Mutating a minibinder against an Actinomycetes DUF971 domain-containing protein

The target was a DUF971 domain-containing protein from Actinomycetes.

Target sequence: MSSKPKAVLEGGPDGLKTRIVPITPPGVELRVAFEDGYERFKVTPRWADTPEGSLPVYEWVAHIAR

Starting binder: SELFREFPNVPKDPEATLRRFRRLLKRVDEQPLSEEIKRYFREEFREFKRAIRRGDLEGAKDILIAAVAYFLQLIADMQ

Co-folded model of the target and the binder:
């Protein structure tokens, strides 16, 4: 299995089903493509236990239209 | 081996936050990580200092949190 850094996404649209995503490149924000635009997530100091291990939680900030 | 959990220290002031980031940089330099990865942390420290200088403590805190999270995952992969 890949051991590359990942994040757990909290919040945002219910239609965004994939909630463990790579953080490559790492950073304060993540942008996840969804519908006509992307969803912005921002790092938190929280971590969540997942089947892939303990991962940092990024929480939803906003939807950005194309 | 217990360093993979959440960092409990959320800095309250700029000087404490700065000391924490310097400690992170020292630990990064001690690891067998690529120069590209080490350069990433040095660049993040530069951005962190810029945030401190403009009084953006929340932005500086976020940069530190993200940098620590990345480092801890890199260390976990080396075990």
């Amino acid at each position: 299995m890949s051991s590359k850094p990942k994040a757990v996404l909290e919040g945002g649209p219910d239609g965004l089903k994939t909630r463990i995503v790579p953080i490559t490149p790492p950073g304060v924000e993540l942008r996840v493509a969804f519908e006509d635009g992307y969803e912005r997530f921002k790092v938190t100091p929280r971590w969540a236990d997942t089947p892939e291990g303990s991962l940092p939680v990024y929480e939803w900030v906003a939807h950005i239209a194309r | 081996s217990e360093l993979f959990r959440e960092f409990p220290n959320v800095p309250k002031d700029p000087e404490a936050t700065l000391r924490r980031f310097r400690r992170l940089l020292k630990r990064v330099d001690e690891q067998p990580l690529s120069e590209e990865i080490k350069r990433y942390f040095r660049e993040e420290f530069r951005e962190f200092k810029r945030a401190i200088r403009r009084g953006d403590l929340e932005g500086a805190k976020d940069i530190l949190i993200a940098a620590v999270a990345y480092f801890l995952q890199l260390i976990a992969d080396m075990q």

All structures here were computed models, and the binding outcomes were predicted from them rather than measured.

The first round tried p.Ile65Met in binder helix 4, and predicted affinity fell sharply relative to the starting design, which remained the baseline (the best design so far). Ile65 had rested against target Val43 and Pro45, and methionine kept both while adding Thr44. Extra reach was evidently not enough, perhaps because this spot suited a stiffer, branched hydrophobic side chain.

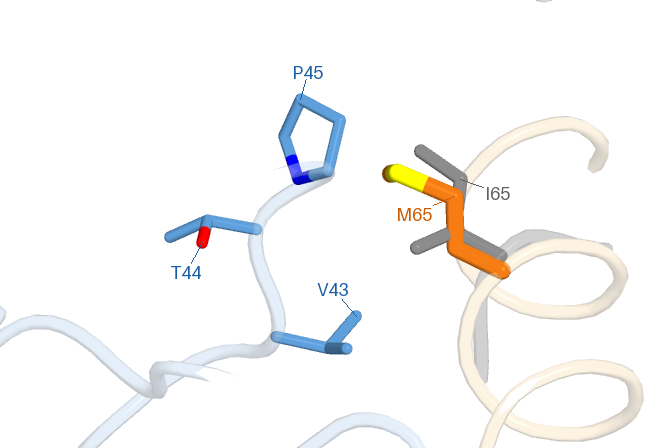
Binder p.Ile65Met beside target Val43, Thr44 and Pro45, with the old side chain gray, the new one orange and target residues blue. The close-ups each come from a single predicted structure, whose polar contacts are dashed; a bond that most other predictions lack is treated as absent in the text.

Next, p.Glu6Ile in helix 1 left predicted affinity about the same and was not kept. Neither side chain engaged the target consistently. Binder Asp77 picked up contacts with target Ser2 and the Ser3 backbone, to no apparent benefit.

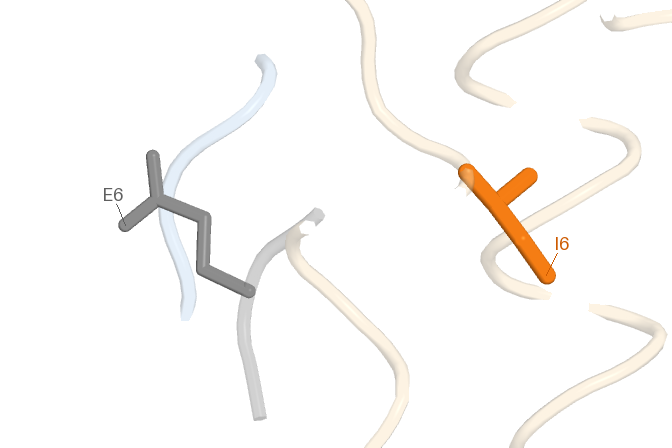
Binder p.Glu6Ile, with the old binder overlaid on the new pose and no target residue near enough to draw.

With p.Ile63Met in helix 4, the design performed much like the baseline in silico, so isoleucine stayed. Both residues lay against target Val28, suggesting that either hydrophobic shape would serve.

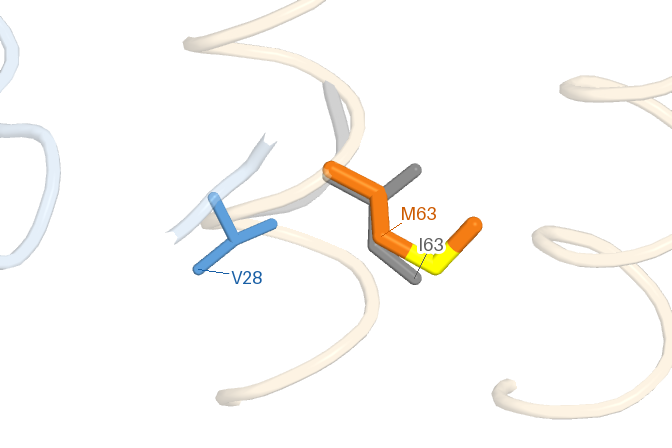
Binder p.Ile63Met beside target Val28.

The p.Ala69Glu mutant, also in helix 4, was predicted to bind far more weakly. Ala69 had sat against target Trp47 and Pro56, whereas the mutant could not be placed reliably. A larger, charged side chain was probably hard to accommodate against those nonpolar rings.

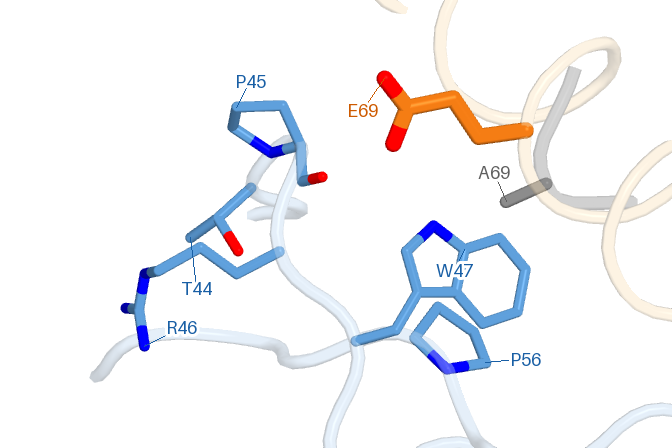
Binder p.Ala69Glu with target Pro45, Arg46, Trp47 and Pro56.

Shortening a nearby side chain with p.Leu72Val made no real difference in silico, and the baseline stood. Valine preserved leucine's contact with target Trp47, so the extra carbon appeared dispensable.

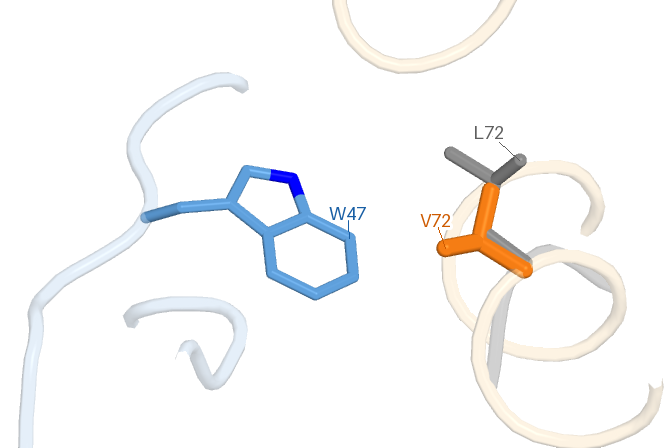
Binder p.Leu72Val beside target Trp47.

Back in helix 1, p.Glu6Phe was predicted to bind about as well as the baseline and was not adopted. Like glutamate, phenylalanine found no lasting partner on the target. Binder Ile63 lost its contact with target Val28 at no evident cost.

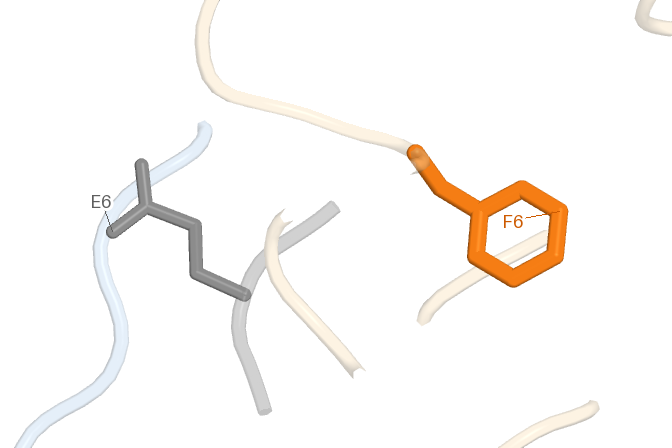
Binder p.Glu6Phe, with the old binder superimposed on the new pose and no target residue within drawing range.

In the following round, p.Gln73Met in helix 4 outperformed the baseline in silico and was carried forward. Gln73 had touched target Pro5, Trp47 and Pro56 and hydrogen-bonded to the Lys6 backbone. Methionine gave up that bond, kept the packing and reached target Leu55. Elsewhere, binder Leu74 met target Pro5, while binder Ile63 and Ala69 parted from target Val28 and Trp47, respectively. A flexible hydrophobic chain likely suited this greasy patch better than an amide, which is costly to strip of water.

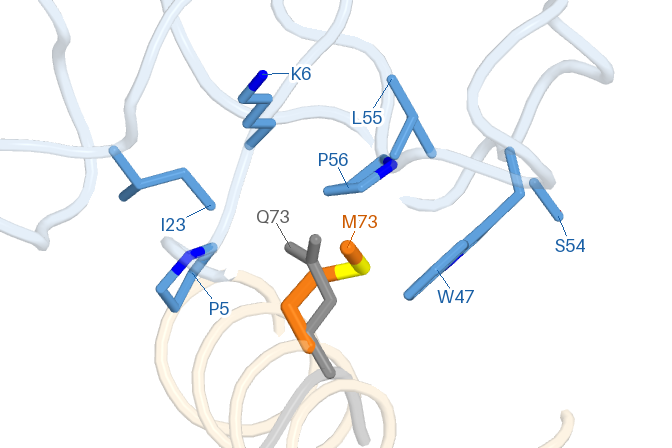
Binder p.Gln73Met among target Pro5, Lys6, Trp47, Leu55 and Pro56.

On the Met73 baseline, p.Tyr40Gly in helix 3 lowered predicted affinity. Tyr40 had leaned on target Pro26, and glycine made no stable contact. Binder Glu44 met Pro26 instead, and binder Tyr70 traded it for target Pro25. Aromatic rings pack well on proline and glycine tends to destabilize helices, so either effect could have contributed.

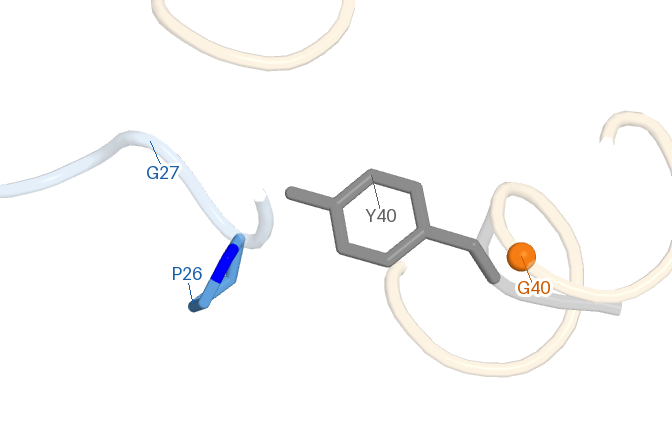
Binder p.Tyr40Gly near target Pro26 and Gly27.

Predicted affinity dropped steeply with p.Leu74Trp in helix 4. Tryptophan retained leucine's contact with target Pro5 and added Ser3, and the contacts that binder Ile63 and Ala69 had lost returned. However, binder Tyr40 slid from target Pro26 to Pro25, binder Tyr70 also lost Pro26, and binder Ala66 left target Val28. The bulky ring may have shifted how the binder sat on that loop.

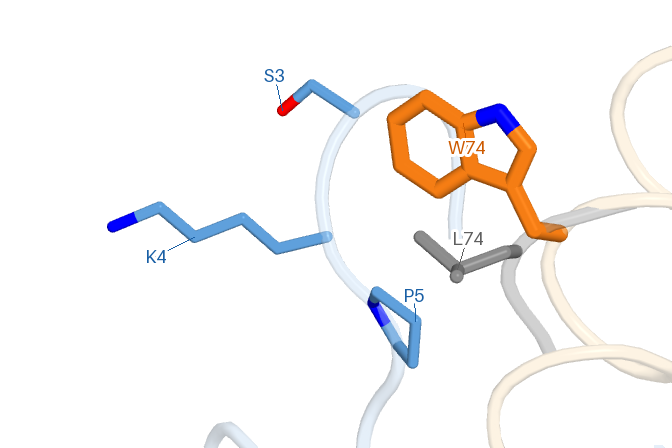
Binder p.Leu74Trp beside target Ser3, Lys4 and Pro5.

The helix 4 mutation p.Ala66Gly underperformed by a wide margin in silico. Alanine had nestled against target Gly27, Val28 and Val43, and the glycine mutant gave no dependable bound model. Removing the methyl group plausibly left a gap and loosened the helix.

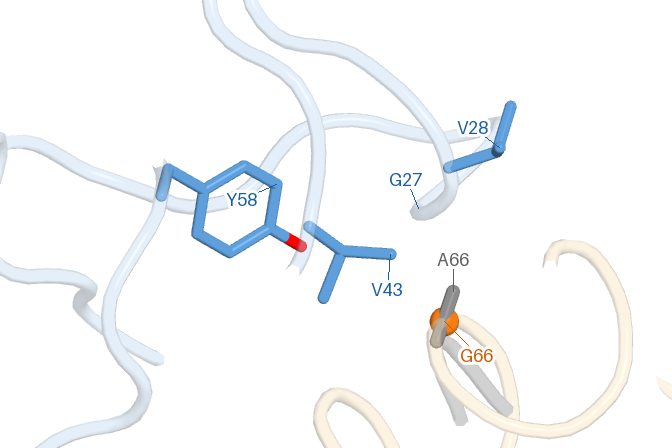
Binder p.Ala66Gly with target Gly27, Val28, Val43 and Tyr58.

One helical turn along, p.Tyr70Val was predicted to bind much more weakly. In the baseline, Tyr70 spanned the target loop residues Pro5, Ile23 and Pro26. With valine the binder's placement became uncertain, suggesting that a short hydrophobic group could not bridge them.

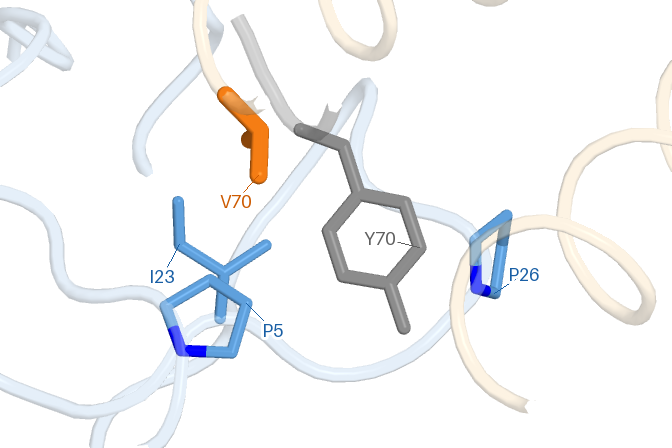
Binder p.Tyr70Val with target Pro5, Ile23 and Pro26.

Then came p.Tyr70Ala, and predicted affinity fell far below the baseline. No trustworthy arrangement replaced tyrosine's contacts with the target loops. Since alanine favors helices, the missing side chain was a likelier cause than a weakened helix.

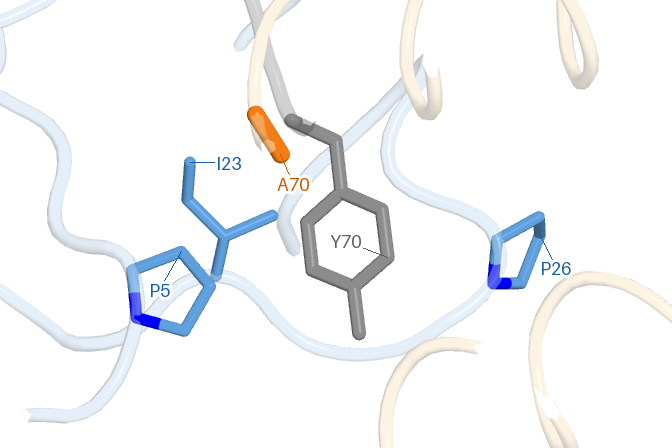
Binder p.Tyr70Ala with target Pro5, Ile23 and Pro26.

The p.Tyr70Glu mutant heavily underperformed in silico. Its binding geometry was also unresolved, but it presumably lost the ring's packing while bringing a charge toward the target's nonpolar Pro5, Ile23 and Pro26.

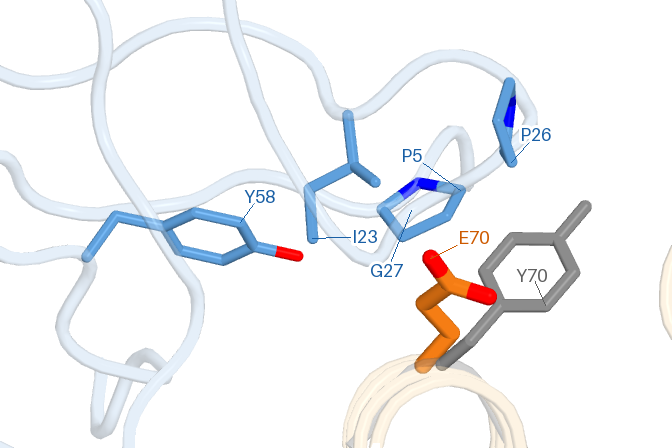
Binder p.Tyr70Glu among target Pro5, Ile23, Pro26, Gly27 and Tyr58.

With p.Tyr70Phe, predicted binding was again far weaker. Phenylalanine held on to target Pro5 and Ile23 but lost Pro26, and binder Tyr40 moved from that proline to target Pro25. Taken together, these substitutions suggested that the site needed the whole tyrosine, hydroxyl included, although no hydrogen bond was identified to explain that group's role.

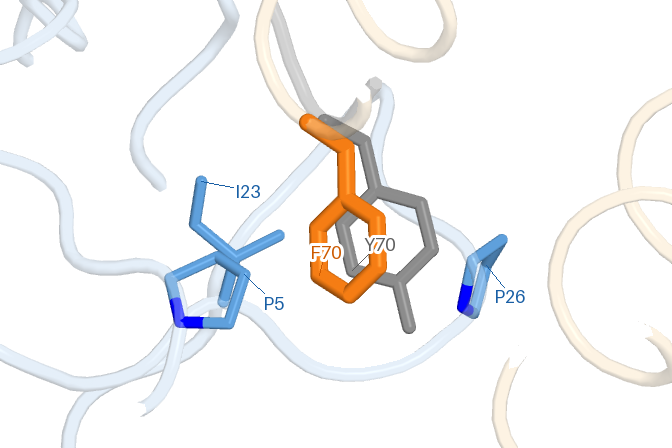
Binder p.Tyr70Phe with target Pro5, Ile23 and Pro26.

Near the end of helix 4, p.Asp77Ser raised predicted affinity and joined Met73 in the baseline. Aspartate had lain against target Ser3, whereas serine contacted Lys4. A small neutral residue may have fitted more easily beside the target's N-terminal stretch, though that switch alone did not clearly explain the gain.

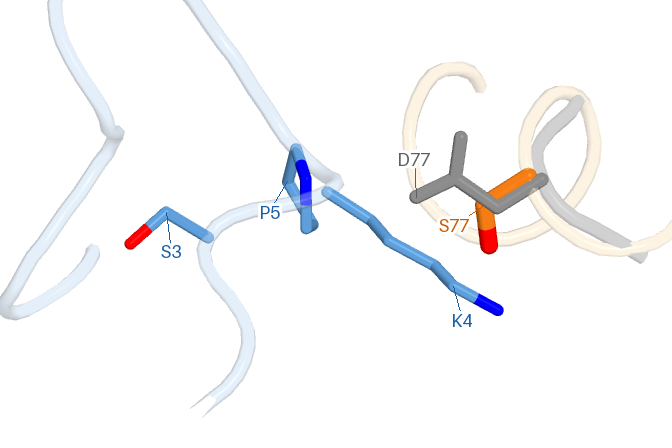
Binder p.Asp77Ser beside target Ser3, Lys4 and Pro5.

Against this baseline, p.Leu74Tyr greatly underperformed in silico. Tyrosine only grazed target Pro5, where leucine had packed. Binder Tyr40 shifted from target Pro26 to Pro25, and binder Phe4 and Asp62 lost target Trp47 and Val28, respectively. As with tryptophan, a large aromatic here seemed to disturb the wider interface.

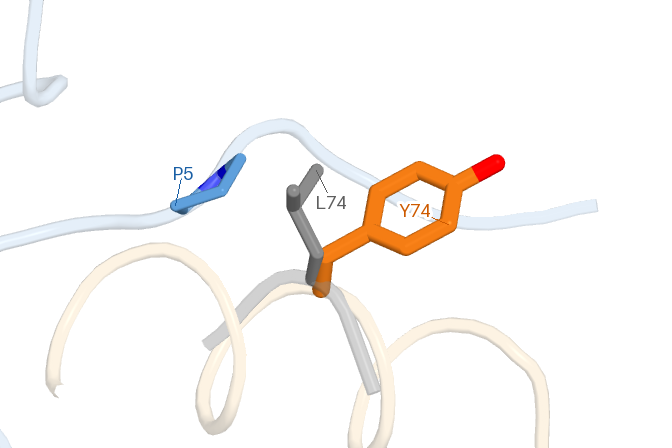
Binder p.Leu74Tyr beside target Pro5.

The mutation p.Ile65Asn brought a large fall in predicted affinity. Asparagine still touched target Val43 and Pro45, while binder Tyr40 and Tyr70 gained target Pro25 and Tyr70 lost Pro26. A polar amide was probably a poor match for this nonpolar surface, and the methionine result suggested that isoleucine's shape mattered too.

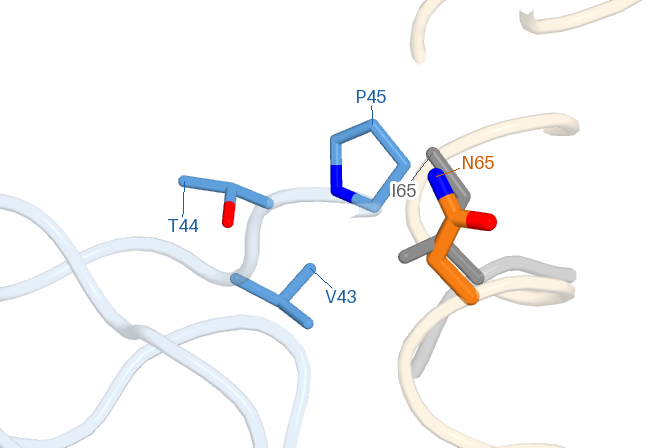
Binder p.Ile65Asn beside target Val43, Thr44 and Pro45.

The best design overall carried p.Gln73Met and p.Asp77Ser. Its interface was modeled with confidence, and it was predicted to bind far more tightly than the starting design.

Final binder: SELFREFPNVPKDPEATLRRFRRLLKRVDEQPLSEEIKRYFREEFREFKRAIRRGDLEGAKDILIAAVAYFLMLIASMQ

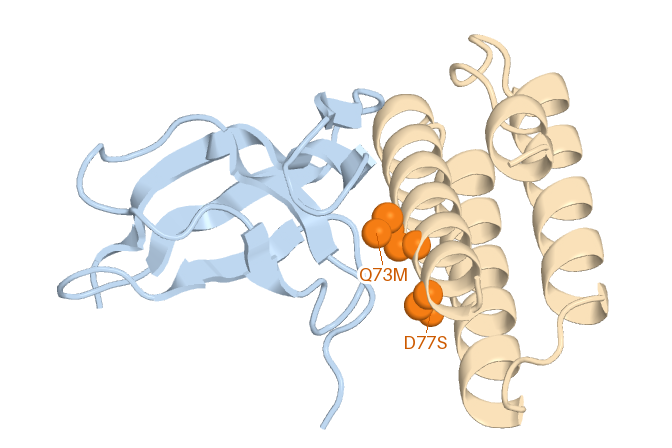
The whole final complex, with the target pale blue, the binder pale orange and the side chains from p.Gln73Met and p.Asp77Ser as orange spheres.

For this target, the predictions favored a closely fitted, mostly hydrophobic face on binder helix 4. That meant branched Ile65 on target Val43 and Pro45, small Ala66 against target Gly27, Val28 and Val43, and small Ala69 on target Pro56. It also meant Tyr70 across target Pro5, Ile23 and Pro26, flexible Met73 among target Pro5, Ile23, Trp47, Leu55 and Pro56, and aliphatic Leu74 on target Pro5. Around that core, the models preferred binder Ser77 beside target Lys4, and binder Tyr40, which lay on target Pro26 and hydrogen-bonded to its backbone. Binder Asp62 formed a salt bridge with target Lys42 and binder Phe4 touched target Trp47, but neither was mutated, so their importance remained untested.

Binder positions 6, 63 and 72 tolerated the mutations tried without improving. The predictions disfavored glycine at 40 or 66, methionine or asparagine at 65, glutamate at 69, large aromatics at 74, and every tested replacement for Tyr70, even phenylalanine.